Researcher: How does a binder grip an exposed strand edge, where backbone groups need hydrogen-bond partners and the nearby side chains mix oily surfaces with positive charges? That is the problem on the MAM domain of mouse zonadhesin.

The target sequence is: QMCTFDTLNDLCGWSWVPTATGAKWTQKKGPTGKQGVGPAEDFSNPGNGYYMLLDSTNARPGQKAVLLSPLSHSRGCMTLSFHYIMHGQGHEEGLFVYATFLGNIRKYTLFSGHPGPDWQAVSVNYTGQGQIQFMVVGMFGNIPEPAIAVDAISIAPCGE

The starting minibinder, 78 residues long, is: QRTYSVDIEIERSTEYRNNSNGNWVVEETTEVRMPITDDEEDLDEIRDYLLEYGDFLPELADAYMEKLRRAGEELRRQ

Predicted structure:
Amino acid sequence: QMCTFDTLNDLCGWSWVPTATGAKWTQKKGPTGKQGVGPAEDFSNPGNGYYMLLDSTNARPGQKAVLLSPLSHSRGCMTLSFHYIMHGQGHEEGLFVYATFLGNIRKYTLFSGHPGPDWQAVSVNYTGQGQIQFMVVGMFGNIPEPAIAVDAISIAPCGE
Amino acid sequence: QRTYSVDIEIERSTEYRNNSNGNWVVEETTEVRMPITDDEEDLDEIRDYLLEYGDFLPELADAYMEKLRRAGEELRRQ
Repeated sequence: QMCTFDTLNDLCGWSWVPTATGAKWTQKKGPTGKQGVGPAEDFSNPGNGYYMLLDSTNARPGQKAVLLSPLSHSRGCMTLSFHYIMHGQGHEEGLFVYATFLGNIRKYTLFSGHPGPDWQAVSVNYTGQGQIQFMVVGMFGNIPEPAIAVDAISIAPCGE
Repeated sequence: QRTYSVDIEIERSTEYRNNSNGNWVVEETTEVRMPITDDEEDLDEIRDYLLEYGDFLPELADAYMEKLRRAGEELRRQ
């Protein structure tokens, strides 16, 4: 169930969650328009694809935006995999992943500093049975800029 | 301000690893366990936790609590 976001307005059952704040996830193609900030192109289809950008237009420091997964049913272990970039001039931004099970919530925090302009692969296993839903949360740091992006998100049973 | 009367368990772990670019990465995992319950006071406390520490938007916290409530009602019937 990999989503490459390459069809505009088709998020493969994922949704961005509207909020009263200015922070949002936006489908974006090509460079952010800010040199040294964010991706130059998407991961899944370089030059021609879309990715999801933590959009800084109207955003303020500390604001968060949420991508919410479709519901899945875990038989014991689920893997969330995606590619991300964190590249820019600011500090204190964050990218978090939540796995929510009935009665149990697991948070994974990505603390990578600024690993540079290249896409990074991440794969995280979440153990538990039952209904599971993931949240990918982007948070602006001290400088609201389009430094954070995700692409090629998939959810599958572990080992698949 | 808060100790919770509802039994919320929190477990944290931290790992350090090199990523593909040679930079050190600090990864933190937090697991939060809470009761499956239809007690409204417990559900209110869980909601407060989700909003304050869990980065949930209010509508998402409400949806999650509704799942807990329904499961708690089901358990009580068993």

Modeller: Its second strand pairs with the target backbone from I105 to F111, while a loop and helix cover the neighbouring surface. All structures and binding changes here are computational predictions, not experimental observations. Each round is compared with the reference, the best design so far.

Researcher: What does D55→E do in the binder's loop?

Modeller: The modelled interaction probably gets weaker, so the reference stays. Aspartate forms salt bridges with target K64 and K107, and both touches and hydrogen-bonds to Y98. Glutamate keeps the K107 bridge and rests against K64, but loses the rest. Its extra methylene may place the charge less conveniently.

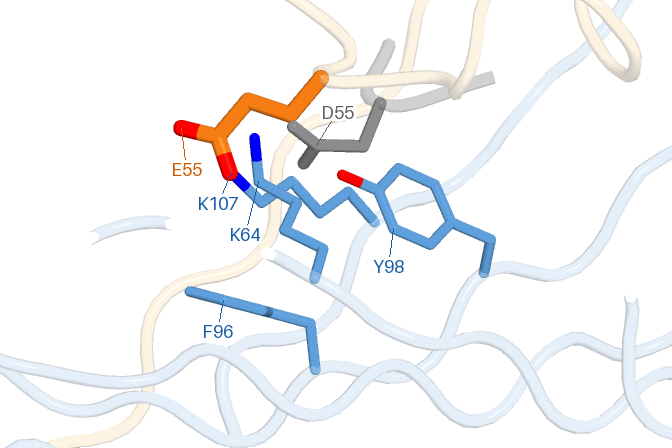
D55→E beside target K64, F96, Y98 and K107, with the old side chain gray, the new one orange and target residues blue. In every panel, a dashed line is a polar contact in that particular model; a bond that most other predictions lack is treated as absent in the text.

Researcher: And V26→R, on the second strand?

Modeller: Predicted affinity rises, and this becomes the reference. The backbone hydrogen bond to target F111 persists, and arginine now also lies against that residue. Its long hydrocarbon stem plausibly reaches aromatic surface that valine cannot.

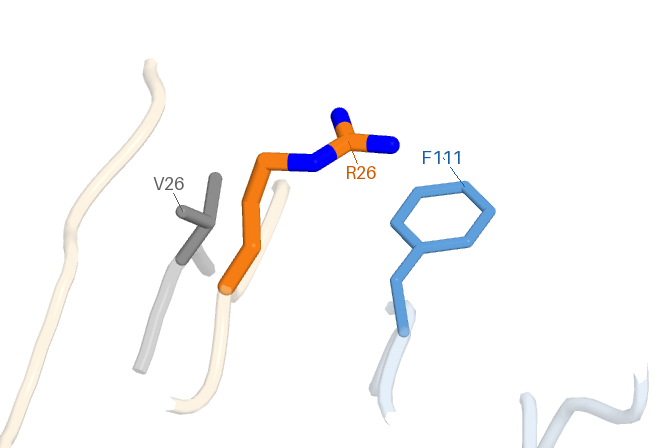
V26→R beside target F111.

Researcher: What about N23→R + V25→L + D55→E?

Modeller: The set is predicted to be tolerated, without gain, and is not kept. Binder R23 extends asparagine's contact with target H114 to G113 and P115. Binder L25, like valine, only grazes the surface, and E55 retains salt bridges to target K64 and K107. Gains and costs could be cancelling.

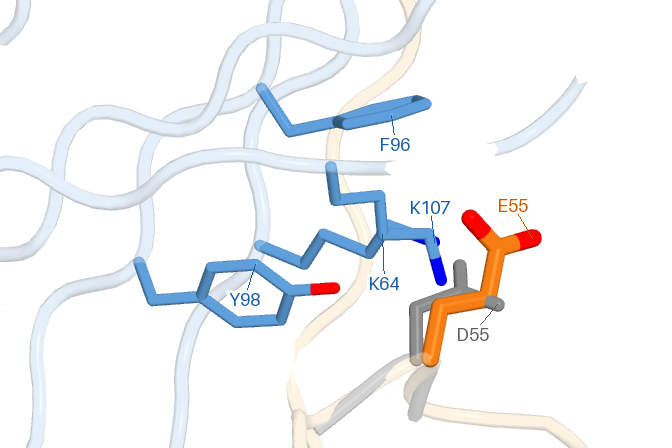
D55→E with target K64, F96, Y98 and K107.

Researcher: How does G54→L fare in the first helix?

Modeller: It is predicted to bind more tightly and is carried forward. Glycine offers only a backbone hydrogen bond to target Y98. Leucine keeps that, adds a backbone bond to target K107, and covers target I105, which binder L50 now touches too. Burying this oily side chain is a likely benefit.

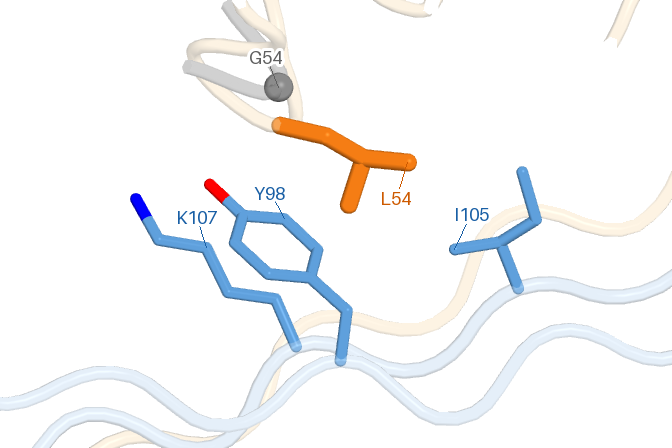
G54→L with target Y98, I105 and K107.

Researcher: What happens with N23→Y + Y64→A + K67→S?

Modeller: Predicted affinity falls sharply, and the reference stands. On the binder's second strand, Y23 trades a hydrogen bond to target H114 for packing along H114 to G116. In its second helix, A64 loses tyrosine's packing against target T100 and I105 and its bonds to the F101 and G103 backbone, while S67 loses the bond to target Q133. Removing that tyrosine is my main suspect, though this round cannot isolate it.

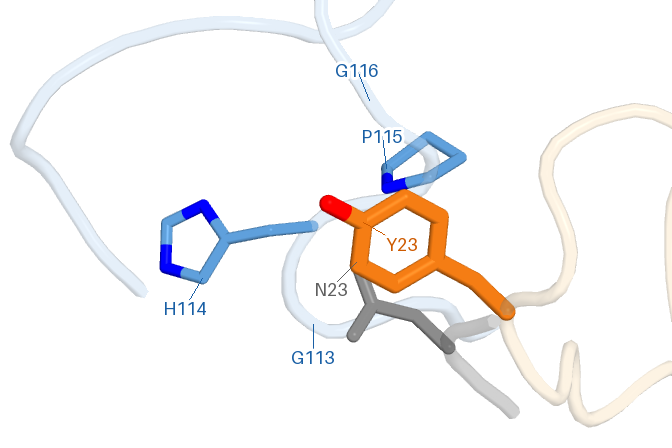
N23→Y with target G113, H114, P115 and G116.

Researcher: And R17→Q + N19→Q + E28→D, across both strands?

Modeller: That comes out far behind in the prediction and is dropped. Neither glutamine holds a steady contact, whereas binder N19 engaged target P115 and Q120, and R17 brushed the surface. Binder D28 still pairs with the target T109 backbone but no longer rests on F111. The shorter side chain may matter, but blame cannot be divided here.

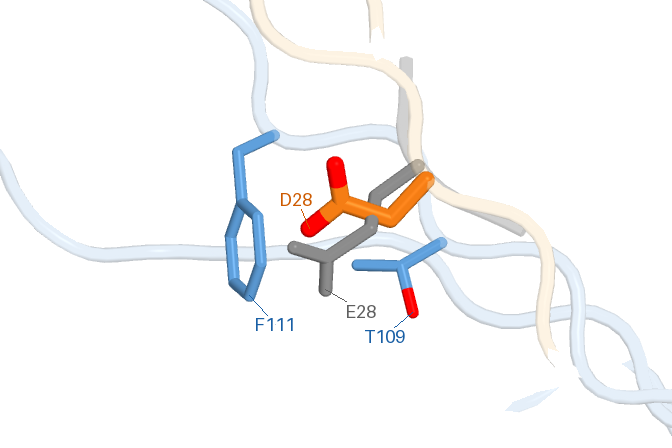
E28→D with target T109 and F111.

Researcher: What does T30→V do on the second strand?

Modeller: Predicted affinity is about unchanged, so threonine stays. Either residue pairs with target K107 through the backbone, suggesting that the hydroxyl contributes little.

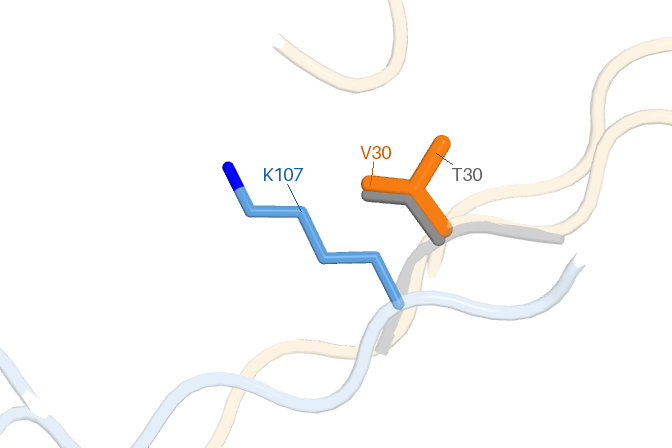
T30→V beside target K107.

Researcher: And V32→F, further along?

Modeller: It comes out level in the prediction and is not adopted. The backbone bond to target I105 remains, and the larger ring finds no steady packing on the target.

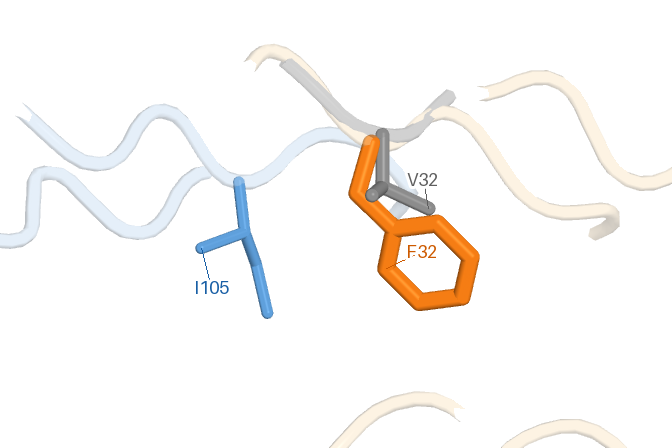
V32→F beside target I105.

Researcher: How about N19→Q + E27→I + T29→I?

Modeller: The modelled interaction gets slightly stronger, making this the reference. Binder Q19 leaves target P115 and Q120 to hydrogen-bond with Y84 and the A121 backbone. Binder I27 gives up a hydrogen bond to target Y108 and contact with L110, but stays against the ring. Binder I29 settles onto target R106 and Y108, where threonine made little contact. Isoleucine suits strands and aromatic neighbours, though the credit belongs to the set. Evidently Q19, also in the earlier damaging trio, can be accommodated.

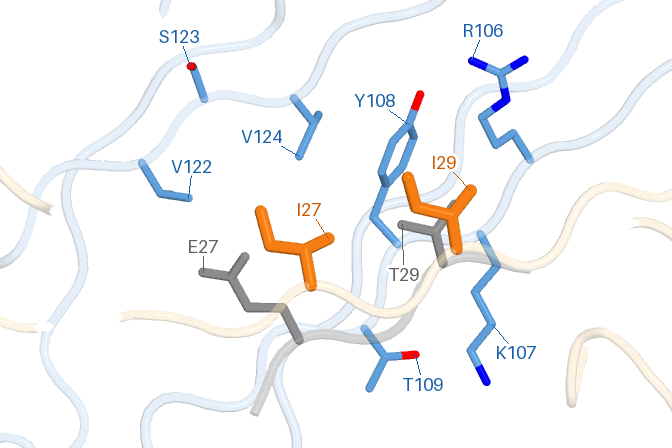
E27→I + T29→I with target R106 to T109 and V122 to V124.

Researcher: What about K67→T in the second helix?

Modeller: The modelled interaction holds steady, and lysine stays. It only skims target L102 and Q133 in this reference, and threonine skims L102, so there seems little to lose.

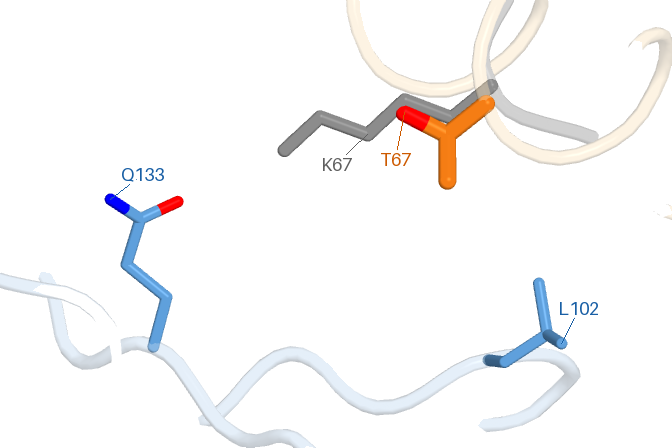
K67→T with target L102 and Q133.

Researcher: And Y64→F in the same helix?

Modeller: That mutation is predicted to be damaging, so tyrosine is retained. Phenylalanine still covers target I105 and touches G103, but the hydrogen bonds to the backbone of target F101, G103 and N104 disappear. Since only the hydroxyl is removed, it appears to fasten this turn of the target.

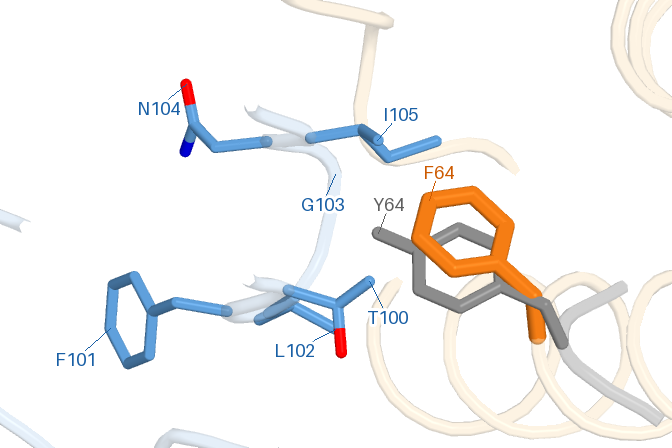
Y64→F with target T100 through I105.

Researcher: What does F56→L do in the loop?

Modeller: It is predicted to be tolerated, with no advantage, and the reference is unchanged. Leucine keeps contact with target Y98 but loses I105 and M135. The contacts do not explain why that costs so little.

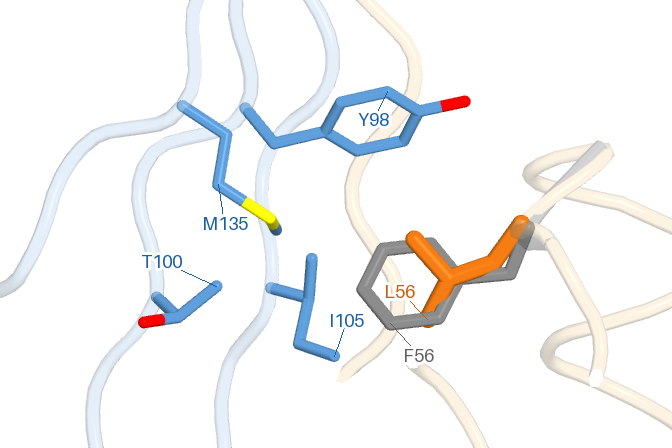
F56→L with target Y98, T100, I105 and M135.

Researcher: How does R17→Q + N18→R + V25→L fare?

Modeller: Predicted affinity hardly moves, and the set is left aside. Binder Q17 keeps arginine's bond to the target S123 backbone, and position 18 has no steady contact either way. Binder L25 extends valine's packing on target L110 and S112 to Y84, F111 and V122, yet this broader contact brings no evident net gain.

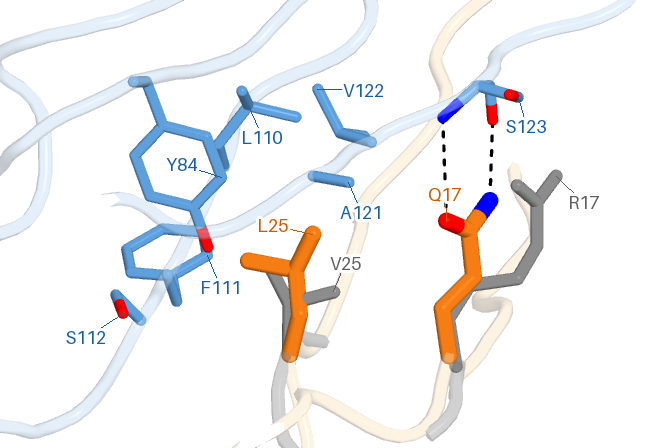
V25→L + R17→Q with target Y84, L110 to S112 and A121 to S123.

Researcher: And R17→Q + V25→L + F56→L?

Modeller: This comes out slightly ahead in the prediction and becomes the reference. Binder Q17 holds the target S123 backbone, L25 adds packing on target F111 and V122, and L56 keeps only target Y98. Each mutation has appeared in a neutral round, so the small benefit belongs to the combination, and the contacts do not single out a cause.

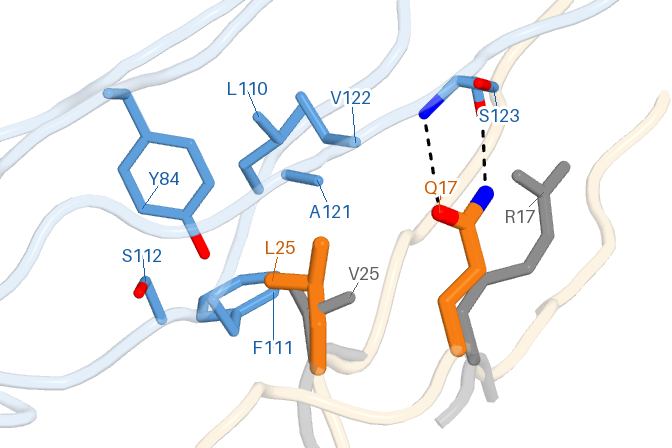
V25→L + R17→Q beside target Y84, L110 to S112 and A121 to S123.

Researcher: Which design is best overall?

Modeller: The one carrying R17→Q + N19→Q + V25→L + V26→R + E27→I + T29→I + G54→L + F56→L. It is predicted to bind far more tightly than the start, with a confidently modelled interface.

Its sequence is: QRTYSVDIEIERSTEYQNQSNGNWLRIEITEVRMPITDDEEDLDEIRDYLLEYLDLLPELADAYMEKLRRAGEELRRQ

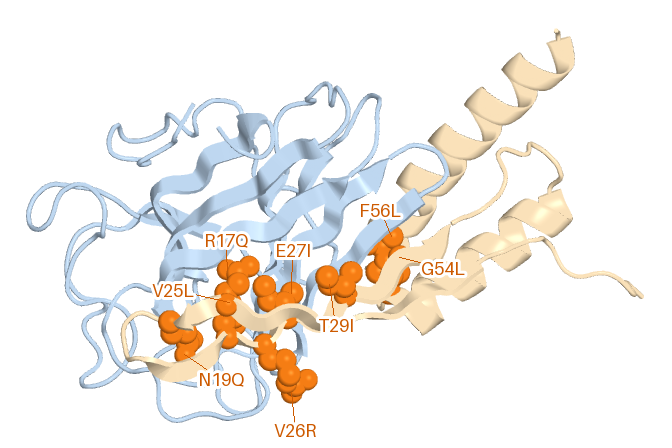
The whole final complex, with the target pale blue, the binder pale orange and side chains that differ from the start as orange spheres.

Researcher: So what does this target want from a binder?

Modeller: The predictions favor backbone pairing through binder positions 26, 28, 30, 32 and 34, along target F111 back to G103. On that framework they favor side chains long enough to reach target F111, as binder R26 and E28 do, leucine at binder 54 over target I105, and tyrosine at binder 64 to bond with the target backbone around G103. Single mutations support the choices at 26, 54 and 64. Hydrophobic residues at binder 25, 27 and 29 have support only in combinations, while binder E31 and D55 supply acidic partners for target R106 and K64.

The predictions argue against removing the hydroxyl of binder Y64 and, less certainly, against shortening E28 or lengthening D55. Extra hydrophobicity at binder 30 or 32, where the contact runs through the backbone, brings no predicted benefit.